The target is a NodB homology domain-containing protein from a Lachnospiraceae bacterium. Its site spans several strands, the loops around them and one side of a helix, mixing aromatic and aliphatic surface with polar groups. The binder is a nanobody of 118 residues. All structures and effects on binding here are computer predictions and may be mistaken.

Target sequence: MKIAFFVVGKTDDESKEAYRRIVEEGHTLGMHSYSHDYDQIYRSVDDFDKDFTKLWDLLYDIIGYRPRIYRFPGGSANQVNPDGMEKFIRYLNDKSVVYFDWNVVNKDVPPIQQIEADSIE

Starting nanobody: QVQLQESGGGLVQAGGSLRLSCAASGTTSSIDVMGWYRQAPGKERELVAGIYSNGGTFYADSVKSRFTISRDNAKNTVYLQMNSLKPEDTAVYYCAAEAGHVIVTDYWGQGTQVTVSS

Modelled complex:
């Protein structure tokens, strides 16, 4: 069964092997920020870009392609930045990265999907 | 390795109130967010409310202003105060938590029934 797993950034060997295993087992690898630091990453689009790019490059170096799905720390409607989340959503859209929030799931697996496969392959 | 135990469900008349509780145990230091989903018979499970470790809250539009989520960090417990209940709120309510140090995973309780009679 193919599902998605969202990951944060870690550079130890065990974590890198986990990222490889997700892809090798036919699952979709997704992103959940590098740092998972709400107060840092939502300070500005520039700060979000630094965190996003750090994770994006790390995963590319490990699995050979850039993941295309993202789950926002704090959700897509959080108020960490008082101006809201629109600028960060727009940032992902500009990079053709699709975001997801919580969906209905079975007990063992998050309700994830889906990259719109028609835009990326 | 997070276990979630709900309590507080039951039968209540329309306009009434209930308070749901969800206690988390296990590796609770890795919990990023806790919240509530609900599922009515024949319907898809839907998000109700959530609260992040930094205290930020969010709600489904259908429950906004009537439901309040709160957290007792010392007890690793979240509460859902449900006021002005309607028959449409009848569902099994599931506690959920998003947790993990590297791979982020959702954990679920077994559910508690809330029935709102007219």
């Amino acid at each position: 069964m193919k599902i998605a797993f969202f990951v944060v950034g870690k550079t130890d060997d065990e974590s890198k092997e986990a990222y490889r295993r997700i892809v090798e087992e036919g699952h979709t690898l997704g992103m959940h920020s590098y740092s998972h630091d709400y107060d840092q990453i939502y300070r500005s689009v520039d700060d979000f870009d630094k965190d996003f790019t750090k994770l994006w490059d790390l995963l590319y170096d490990i699995i050979g392609y850039r993941p295309r799905i993202y789950r926002f720390p704090g959700g897509s409607a959080n108020q960490v930045n008082p101006d809201g989340m629109e600028k960060f959503i727009r940032y992902l859209n500009d990079k053709s990265v699709v975001y997801f929030d919580w969906n209905v799931v079975n007990k063992d697996v998050p309700p994830i999907q889906q990259i719109e496969a028609d835009s990326i392959e | 390795q997070v276990q979630l135990q709900e309590s507080g469900g039951g039968l209540v008349q329309a306009g009434g109130s209930l308070r749901l509780s969800c206690a988390a145990s296990g590796t609770t230091s890795s919990i990023d967010v806790m919240g509530w989903y609900r599922q009515a018979p024949g319907k898809e499970r839907e998000l109700v409310a959530g609260i992040y470790s930094n205290g930020g809250t969010f709600y489904a539009d259908s429950v906004k202003s009537r439901f309040t989520i709160s957290r007792d960090n010392a007890k690793n417990t979240v509460y859902l105060q449900m006021n002005s209940l309607k028959p449409e709120d009848t569902a099994v309510y599931y506690c959920a938590a998003e947790a993990g140090h590297v791979i982020v995973t959702d954990y679920w309780g077994q559910g508690t029934q809330v029935t709102v009679s007219s």

Numbering runs sequentially along each chain and follows no antibody scheme. At the start, the nanobody's CDR3 lies along the target stretch from Phe5 to Lys10, while CDR1 and CDR2 meet the loops bearing target His36, Tyr38, Gly74 and Trp102. Each trial alters the parent, meaning the best design so far, and is compared with it. Substituted residues always belong to the binder.

Trial 1 puts arginine in place of Ile103, a CDR3 residue resting against target Phe5 and Ile22. The result is a large predicted loss, and the variant cannot be placed reliably on the target. A long, charged side chain probably suits these greasy neighbors poorly.

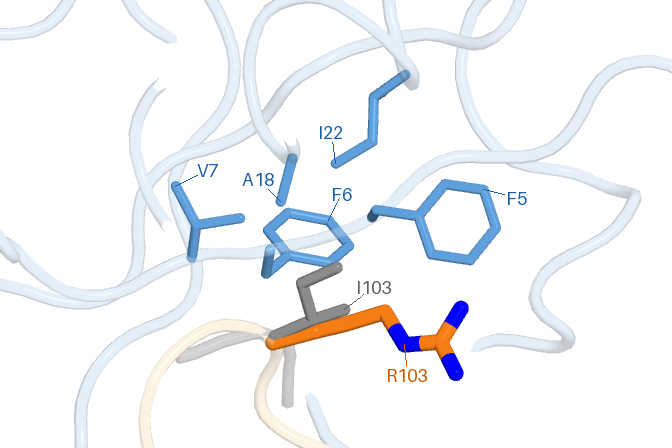
Arginine in place of Ile103 near target Phe5, Val7 and Ile22, with the old side chain gray, the new one orange and target residues blue. In every panel, a dashed line is a polar contact in that particular model; the text follows the consensus of the predictions, so the two can differ.

Trial 2 pairs alanine in place of Val33 with histidine in place of Tyr52. The valine, in CDR1, touches target Trp102, and the tyrosine, in CDR2, covers target Gly74 and Gly75. A loss is predicted, with no dependable binding arrangement. Both side chains shrink and may give up nonpolar contact, but their effects cannot be separated.

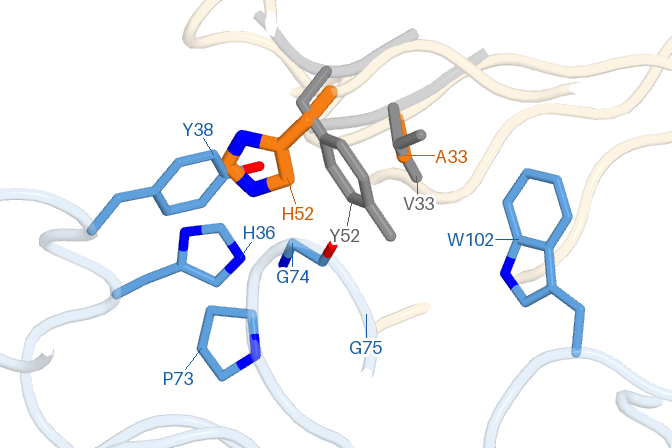
Histidine in place of Tyr52 and alanine in place of Val33, laid onto the parent's pose near target Gly74, Gly75 and Trp102.

Trial 3 places tryptophan at two CDR3 positions, in place of Val102 and of Val104. Val102 forms a backbone hydrogen bond with target Val8 and touches Lys10, Ser15 and Tyr19. Val104 pairs its backbone with target Phe6 and lies against that residue and His32. This gives a predicted loss and leaves the binder's position uncertain. One or both rings may crowd the backbone pairing.

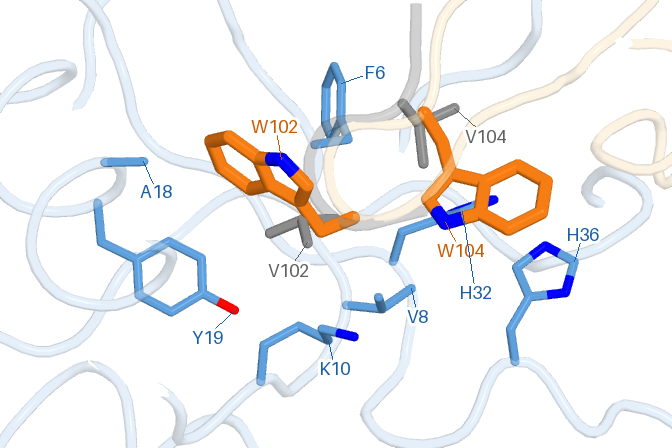
Tryptophan in place of both Val102 and Val104, near target Phe6, Val8, Tyr19 and His32.

Trial 4 combines proline in place of Ala96, which touches target Trp102 from the base of CDR3, with phenylalanine in place of Val102, beside target Lys10, Ser15 and Tyr19. The predicted loss is large, and no trustworthy pose emerges. Proline removes a backbone hydrogen-bond donor and could distort the strand leading into CDR3, though the phenylalanine may also contribute.

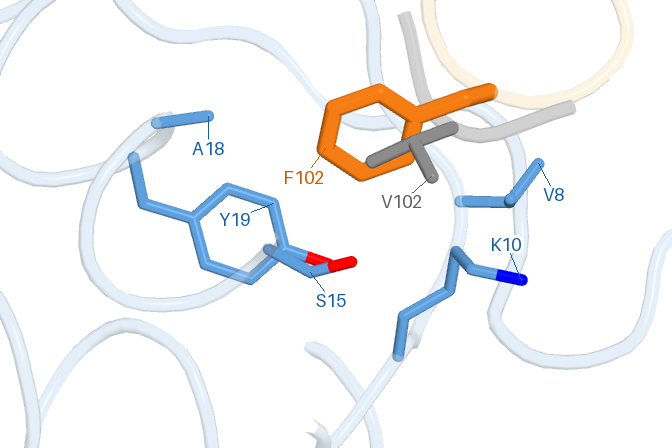
Phenylalanine in place of Val102, near target Lys10, Ser15 and Tyr19.

Trial 5 has leucine in place of Val102 and glutamine in place of Val104, the residues paired with the backbone of target Val8 and Phe6. The pair brings a predicted loss, again without a settled pose. A flexible, polar glutamine may be a poor match for the ring of target Phe6, but it is not tested alone.

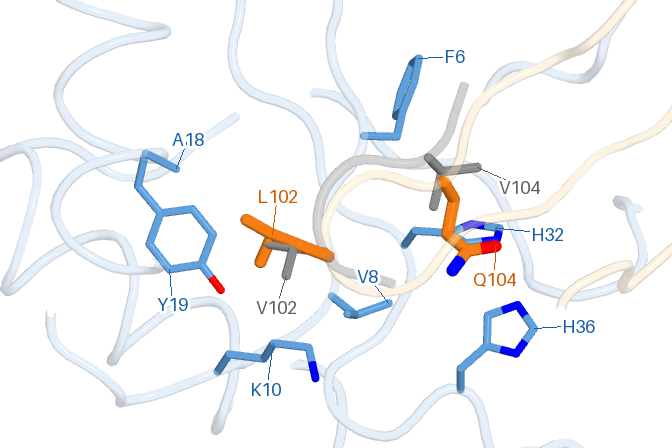
Leucine in place of Val102 and glutamine in place of Val104, near target Phe6, Val8, Tyr19 and His32.

Trial 6 uses valine in place of Ile103, next to target Phe5 and Ile22. Predicted binding is essentially unchanged. The valine keeps both neighbors and also touches target Val7, while framework Tyr37 picks up target Asn103. The position seems able to spare a carbon when the side chain remains nonpolar and branched next to the backbone. The parent keeps isoleucine.

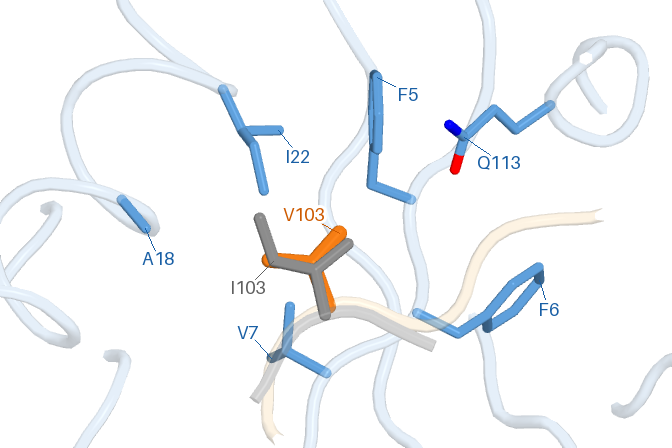
Valine in place of Ile103, near target Phe5, Val7 and Ile22.

Trial 7 tries leucine in place of Ile103, against the same target Phe5 and Ile22. It registers a predicted loss, and the complex is no longer modelled with confidence. Leucine is as greasy as isoleucine but branches one carbon farther out. Together with the valine and arginine results, this suggests a need for beta branching, which favors an extended backbone.

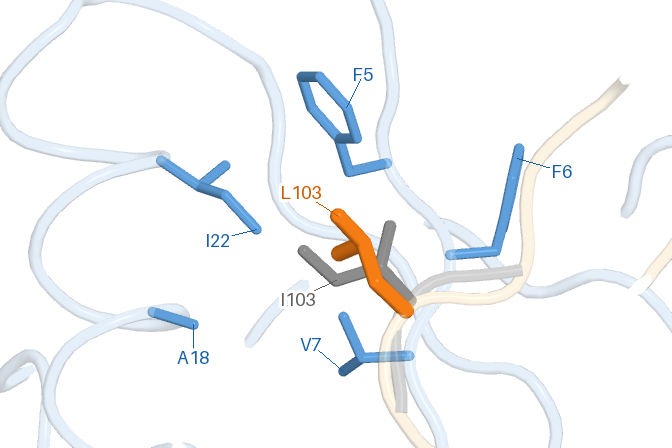
Leucine in place of Ile103, near target Phe5, Val7 and Ile22.

Trial 8 joins threonine in place of Tyr52, over target Gly74 and Gly75, with isoleucine in place of Glu98. This CDR3 glutamate forms a salt bridge with target Arg71 and touches target Trp102. The outcome is a predicted loss with an unresolved pose. Isoleucine cannot balance the arginine's charge, which is a plausible cause, although the threonine may share responsibility.

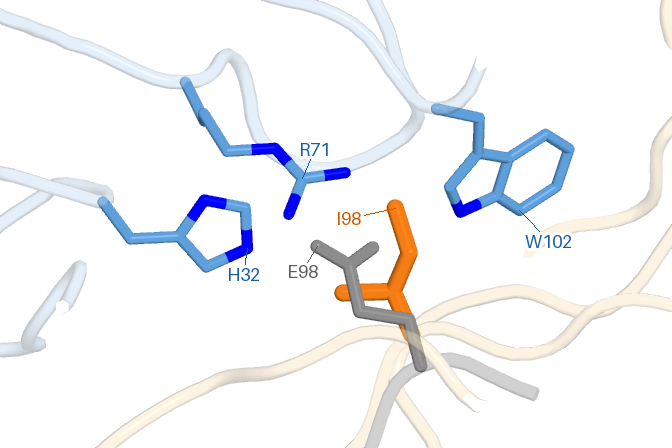
Isoleucine in place of Glu98, near target His32, Arg71 and Trp102.

Trial 9 introduces valine in place of Gly100, a CDR3 residue with no steady target contact, and leucine in place of Val102, beside target Lys10, Ser15 and Tyr19. A predicted gain follows, and this design becomes the parent. The pose shifts, with Val100 touching target Val8, His32 and His36 and Leu102 keeping the old valine's contacts. Binder Glu98 gains a hydrogen bond to target His32, while binder Ile103 loses target Ile22. Val100 may fill empty space and steady the loop, though neither substitution is isolated. Leucine is evidently acceptable at 102 here, which casts more suspicion on the glutamine of trial 5.

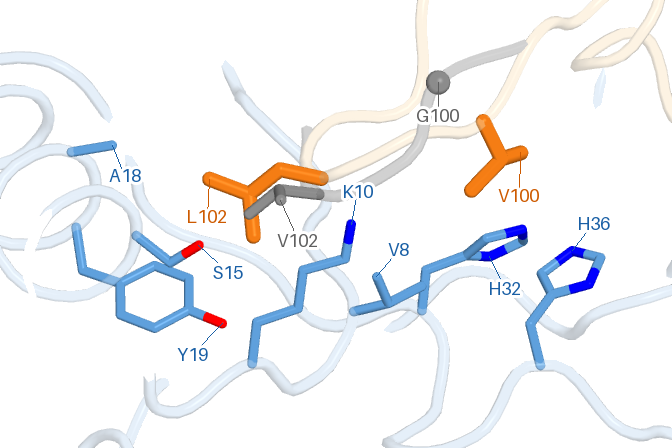
Valine in place of Gly100 and leucine in place of Val102, near target Val8, Tyr19, His32 and His36.

Trial 10 sets glutamine in place of His101, a CDR3 residue that only grazes target Val8 and Lys10. The prediction shows no real change, and the parent stands. Glutamine brushes the same residues just as lightly, so this side chain probably contributes little.

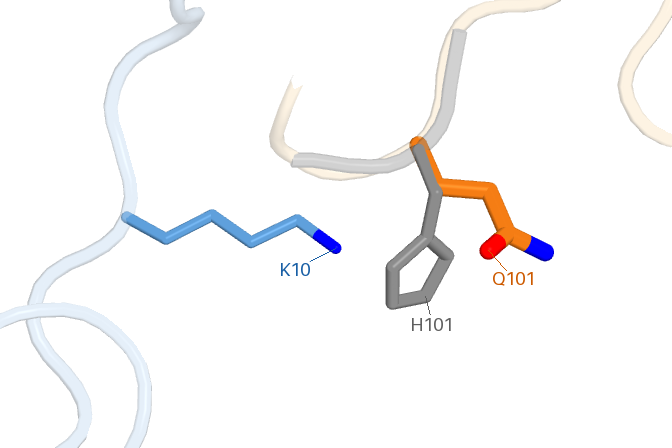
Glutamine in place of His101, near target Lys10.

Trial 11 puts glutamate in place of Val100, which touches target Val8, His32 and His36, and histidine in place of Leu102, which touches target Lys10, Ser15 and Tyr19. Together they produce a large predicted loss. Glu100 no longer reaches His32, and His102 gives up Ser15 and Tyr19, although its backbone bond to Val8 survives. Burying charged or polar groups where aliphatic ones sat is probably costly, and backbone pairing appears unable to make up for it.

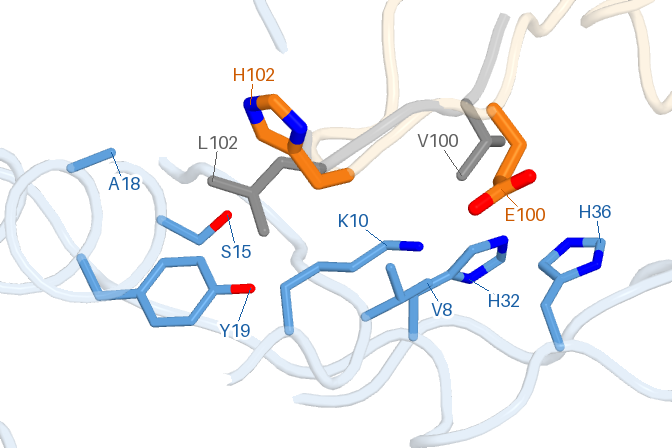
Glutamate in place of Val100 and histidine in place of Leu102, near target Val8, Ser15, Tyr19 and His32.

Trial 12 uses isoleucine in place of Tyr52, which in this parent touches target Gly74 and hydrogen-bonds to its backbone. This single substitution yields a predicted gain and is carried forward. Ile52 leans on target Tyr38, and binder Phe58 now meets target Ala77 and Asn78. The bond to Gly74 goes, as do binder Tyr37's hydrogen bond to the target Trp102 backbone and binder Asn54's contact with Tyr38. A compact, nonpolar side chain may let CDR2 settle more snugly, outweighing the lost bonds.

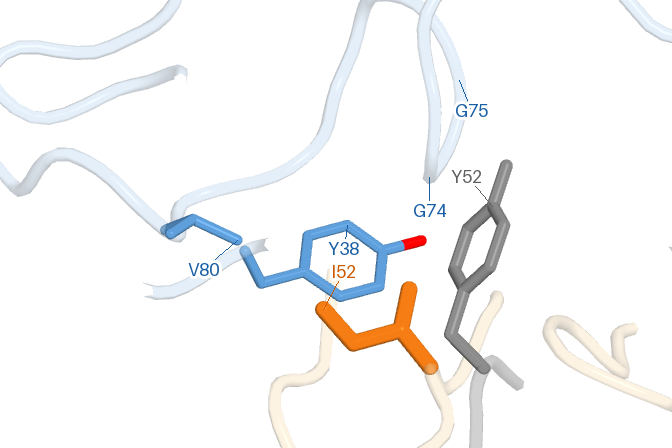
Isoleucine in place of Tyr52, near target Tyr38, Gly74 and Val80.

Trial 13 has isoleucine in place of Leu102, the neighbor of target Lys10, Ser15 and Tyr19. The variant is predicted to be about level with the parent and is not kept. Ile102 holds the backbone bond to target Val8 and touches Lys10 and Ser15, but not Tyr19. This position appears less particular about branching than 103.

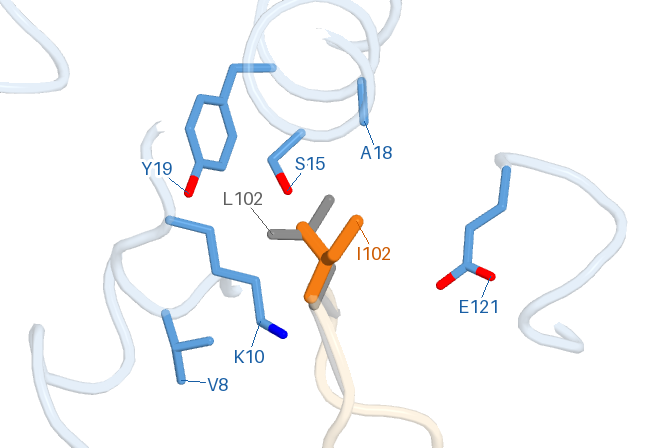
Isoleucine in place of Leu102, near target Val8, Lys10, Ser15 and Tyr19.

Trial 14 combines leucine in place of Gly35 in CDR1 with aspartate in place of Ser53 in CDR2. The old residues lightly brush target Trp102 and Tyr38, respectively. The combination is a predicted loss. Leu35 finds no steady partner, and Asp53 still only skims Tyr38. Binder Val100 gains a contact with target Val8, but binder Asp32 loses its hydrogen bond and packing with Tyr38. Either the added bulk or a second negative charge near Asp32 might unsettle CDR1.

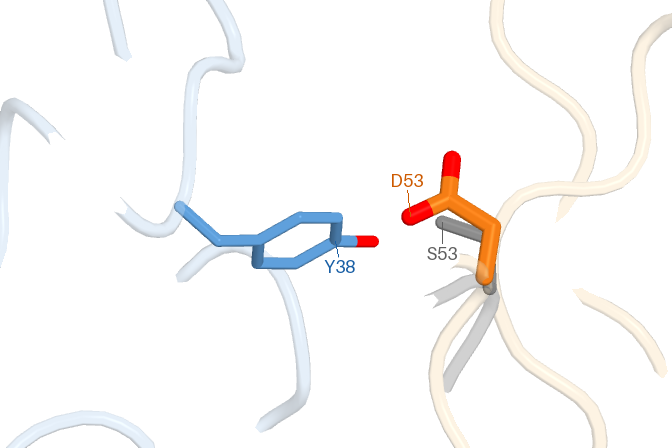
Aspartate in place of Ser53, near target Tyr38.

Trial 15 takes phenylalanine in place of Ile52, against target Tyr38, with isoleucine in place of Leu102, beside target Lys10, Ser15 and Tyr19. A large loss is predicted. Yet Phe52 touches target Tyr38, Gly74, Asn78 and Val80, and Ile102 keeps the leucine's contacts. Binder Asn54 and Glu98 even gain hydrogen bonds to target Asp39 and His36. These contacts do not explain the result. Since Ile102 alone is neutral in this parent, the phenylalanine is the likelier cause, perhaps through crowding.

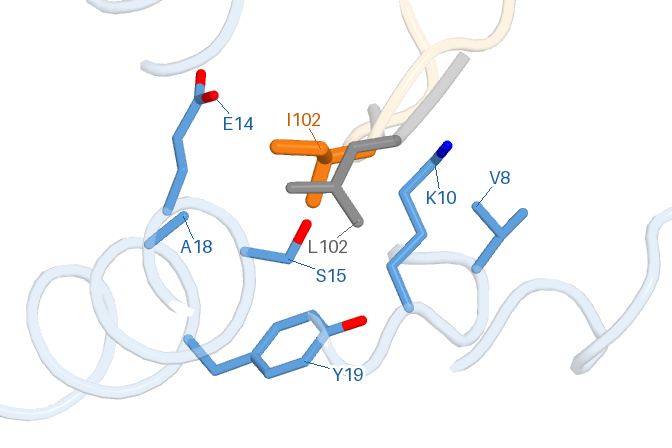
Isoleucine in place of Leu102, near target Lys10, Ser15, Ala18 and Tyr19.

Trial 16 places leucine in place of His101, at the edge of target Val8 and Lys10, and tryptophan in place of Leu102, against target Lys10, Ser15 and Tyr19. Predicted binding holds roughly steady, and the parent remains. Leu101 only grazes Val8. The new tryptophan keeps the backbone bond and spreads across target Val7, Lys10, Ala18, Tyr19 and Ile22. Binder Val33 and Val104 gain target Gly74 and Arg71, while Glu98 loses its bond to target His32. There seems to be room for a large ring at 102, so the loss in trial 3 may owe more to position 104.

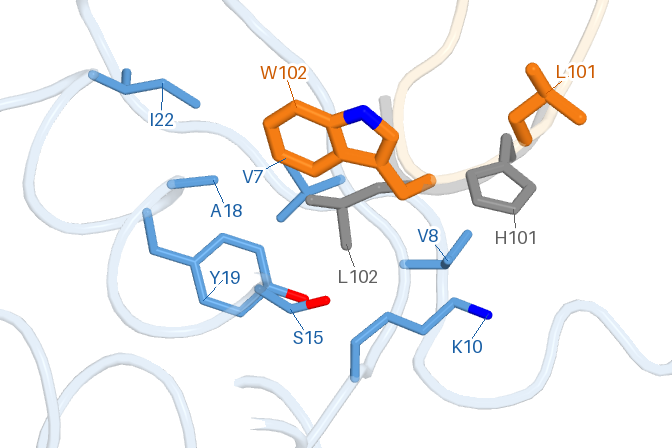
Leucine in place of His101 and tryptophan in place of Leu102, near target Val7, Lys10, Tyr19 and Ile22.

Trial 17 pairs isoleucine in place of Val33, which touches target Trp102, with tryptophan in place of Ile52, which touches target Tyr38. This amounts to a predicted loss. Ile33 stays on Trp102, while Trp52 contacts target Gly74 and Asn78 and bonds to the Gly74 backbone. The pose shifts, parting binder Asp32 from Tyr38 and binder Phe58 from Ala77 and Asn78. Although not tested alone, the ring may prop CDR2 away, as tyrosine seems to have done.

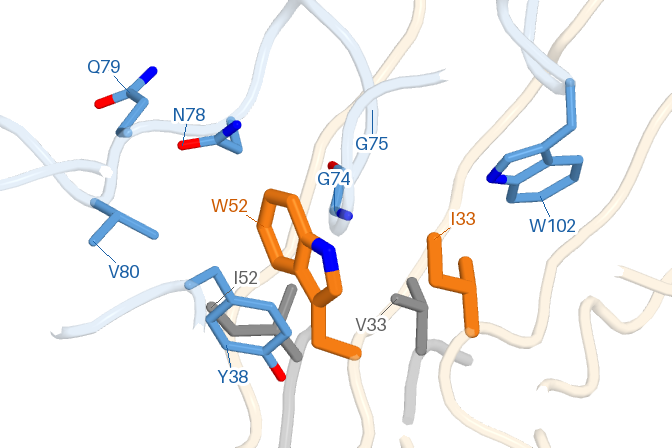
Isoleucine in place of Val33 and tryptophan in place of Ile52, near target Tyr38, Gly74, Asn78 and Trp102.

Trial 18 puts alanine in place of Gly35, which grazes target Trp102, and serine in place of Gly56, a CDR2 residue without steady contact. The pair gives a predicted gain, and both are kept. Ala35 has no steady partner, and Ser56 just brushes target Gln79 and Val80. Binder Val33 gains target Gly74, and binder Val104 gains target Arg71. The same additions bring no benefit in trial 16, so contacts explain little. Replacing glycines may instead stiffen the nanobody in a suitable shape.

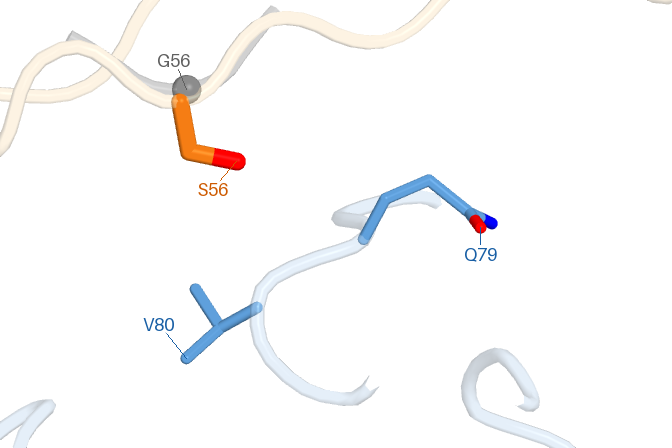
Serine in place of Gly56, near target Gln79 and Val80.

The design from trial 18 is the best overall, with a large predicted gain over the start and a confidently modelled interface. It carries Ala35, Ile52, Ser56, Val100 and Leu102.

Final nanobody: QVQLQESGGGLVQAGGSLRLSCAASGTTSSIDVMAWYRQAPGKERELVAGIISNGSTFYADSVKSRFTISRDNAKNTVYLQMNSLKPEDTAVYYCAAEAVHLIVTDYWGQGTQVTVSS

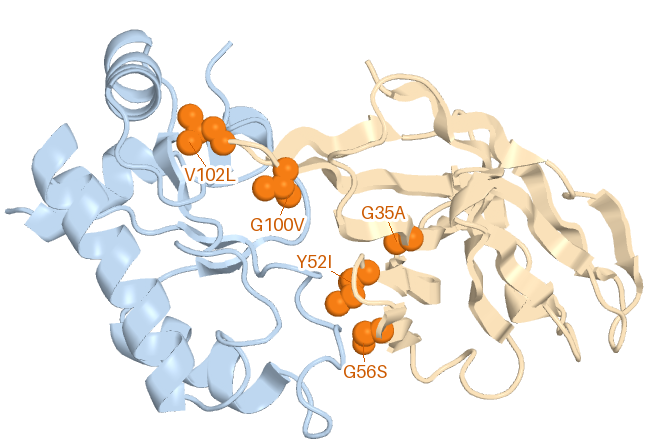
The final complex, with the target pale blue, the binder pale orange and the side chains that differ from the start as orange spheres.

Against this target, the predictions favor a CDR3 that pairs its backbone with target Val8 and Phe6 through positions 102 and 104. They favor valine at 100 against target His32 and His36, isoleucine or valine at 103 against Phe5, and valine at 104 against Phe6. Position 102 suits leucine but tolerates other nonpolar shapes, and 101 is permissive. In the final model, binder Glu98 and Asp106 form salt bridges with target Arg71, binder Asp32 hydrogen-bonds to target His36 and Tyr38, and binder Tyr37 rests on target Trp102.

Outside CDR3, the predictions favor a compact isoleucine at 52 against target Tyr38 and Gly74, with binder Phe58 reaching target Ala77 and Asn78, and alanine at 35 together with serine at 56. They disfavor arginine or leucine at 103. On weaker evidence, mostly from paired substitutions, they also argue against aromatic rings at 52, polar or charged groups at 100 and 102, bulky or polar ones at 104, proline at 96 and removing the acid at 98. Throughout, predicted binding seems to depend more on how well each side chain fits than on how much it touches.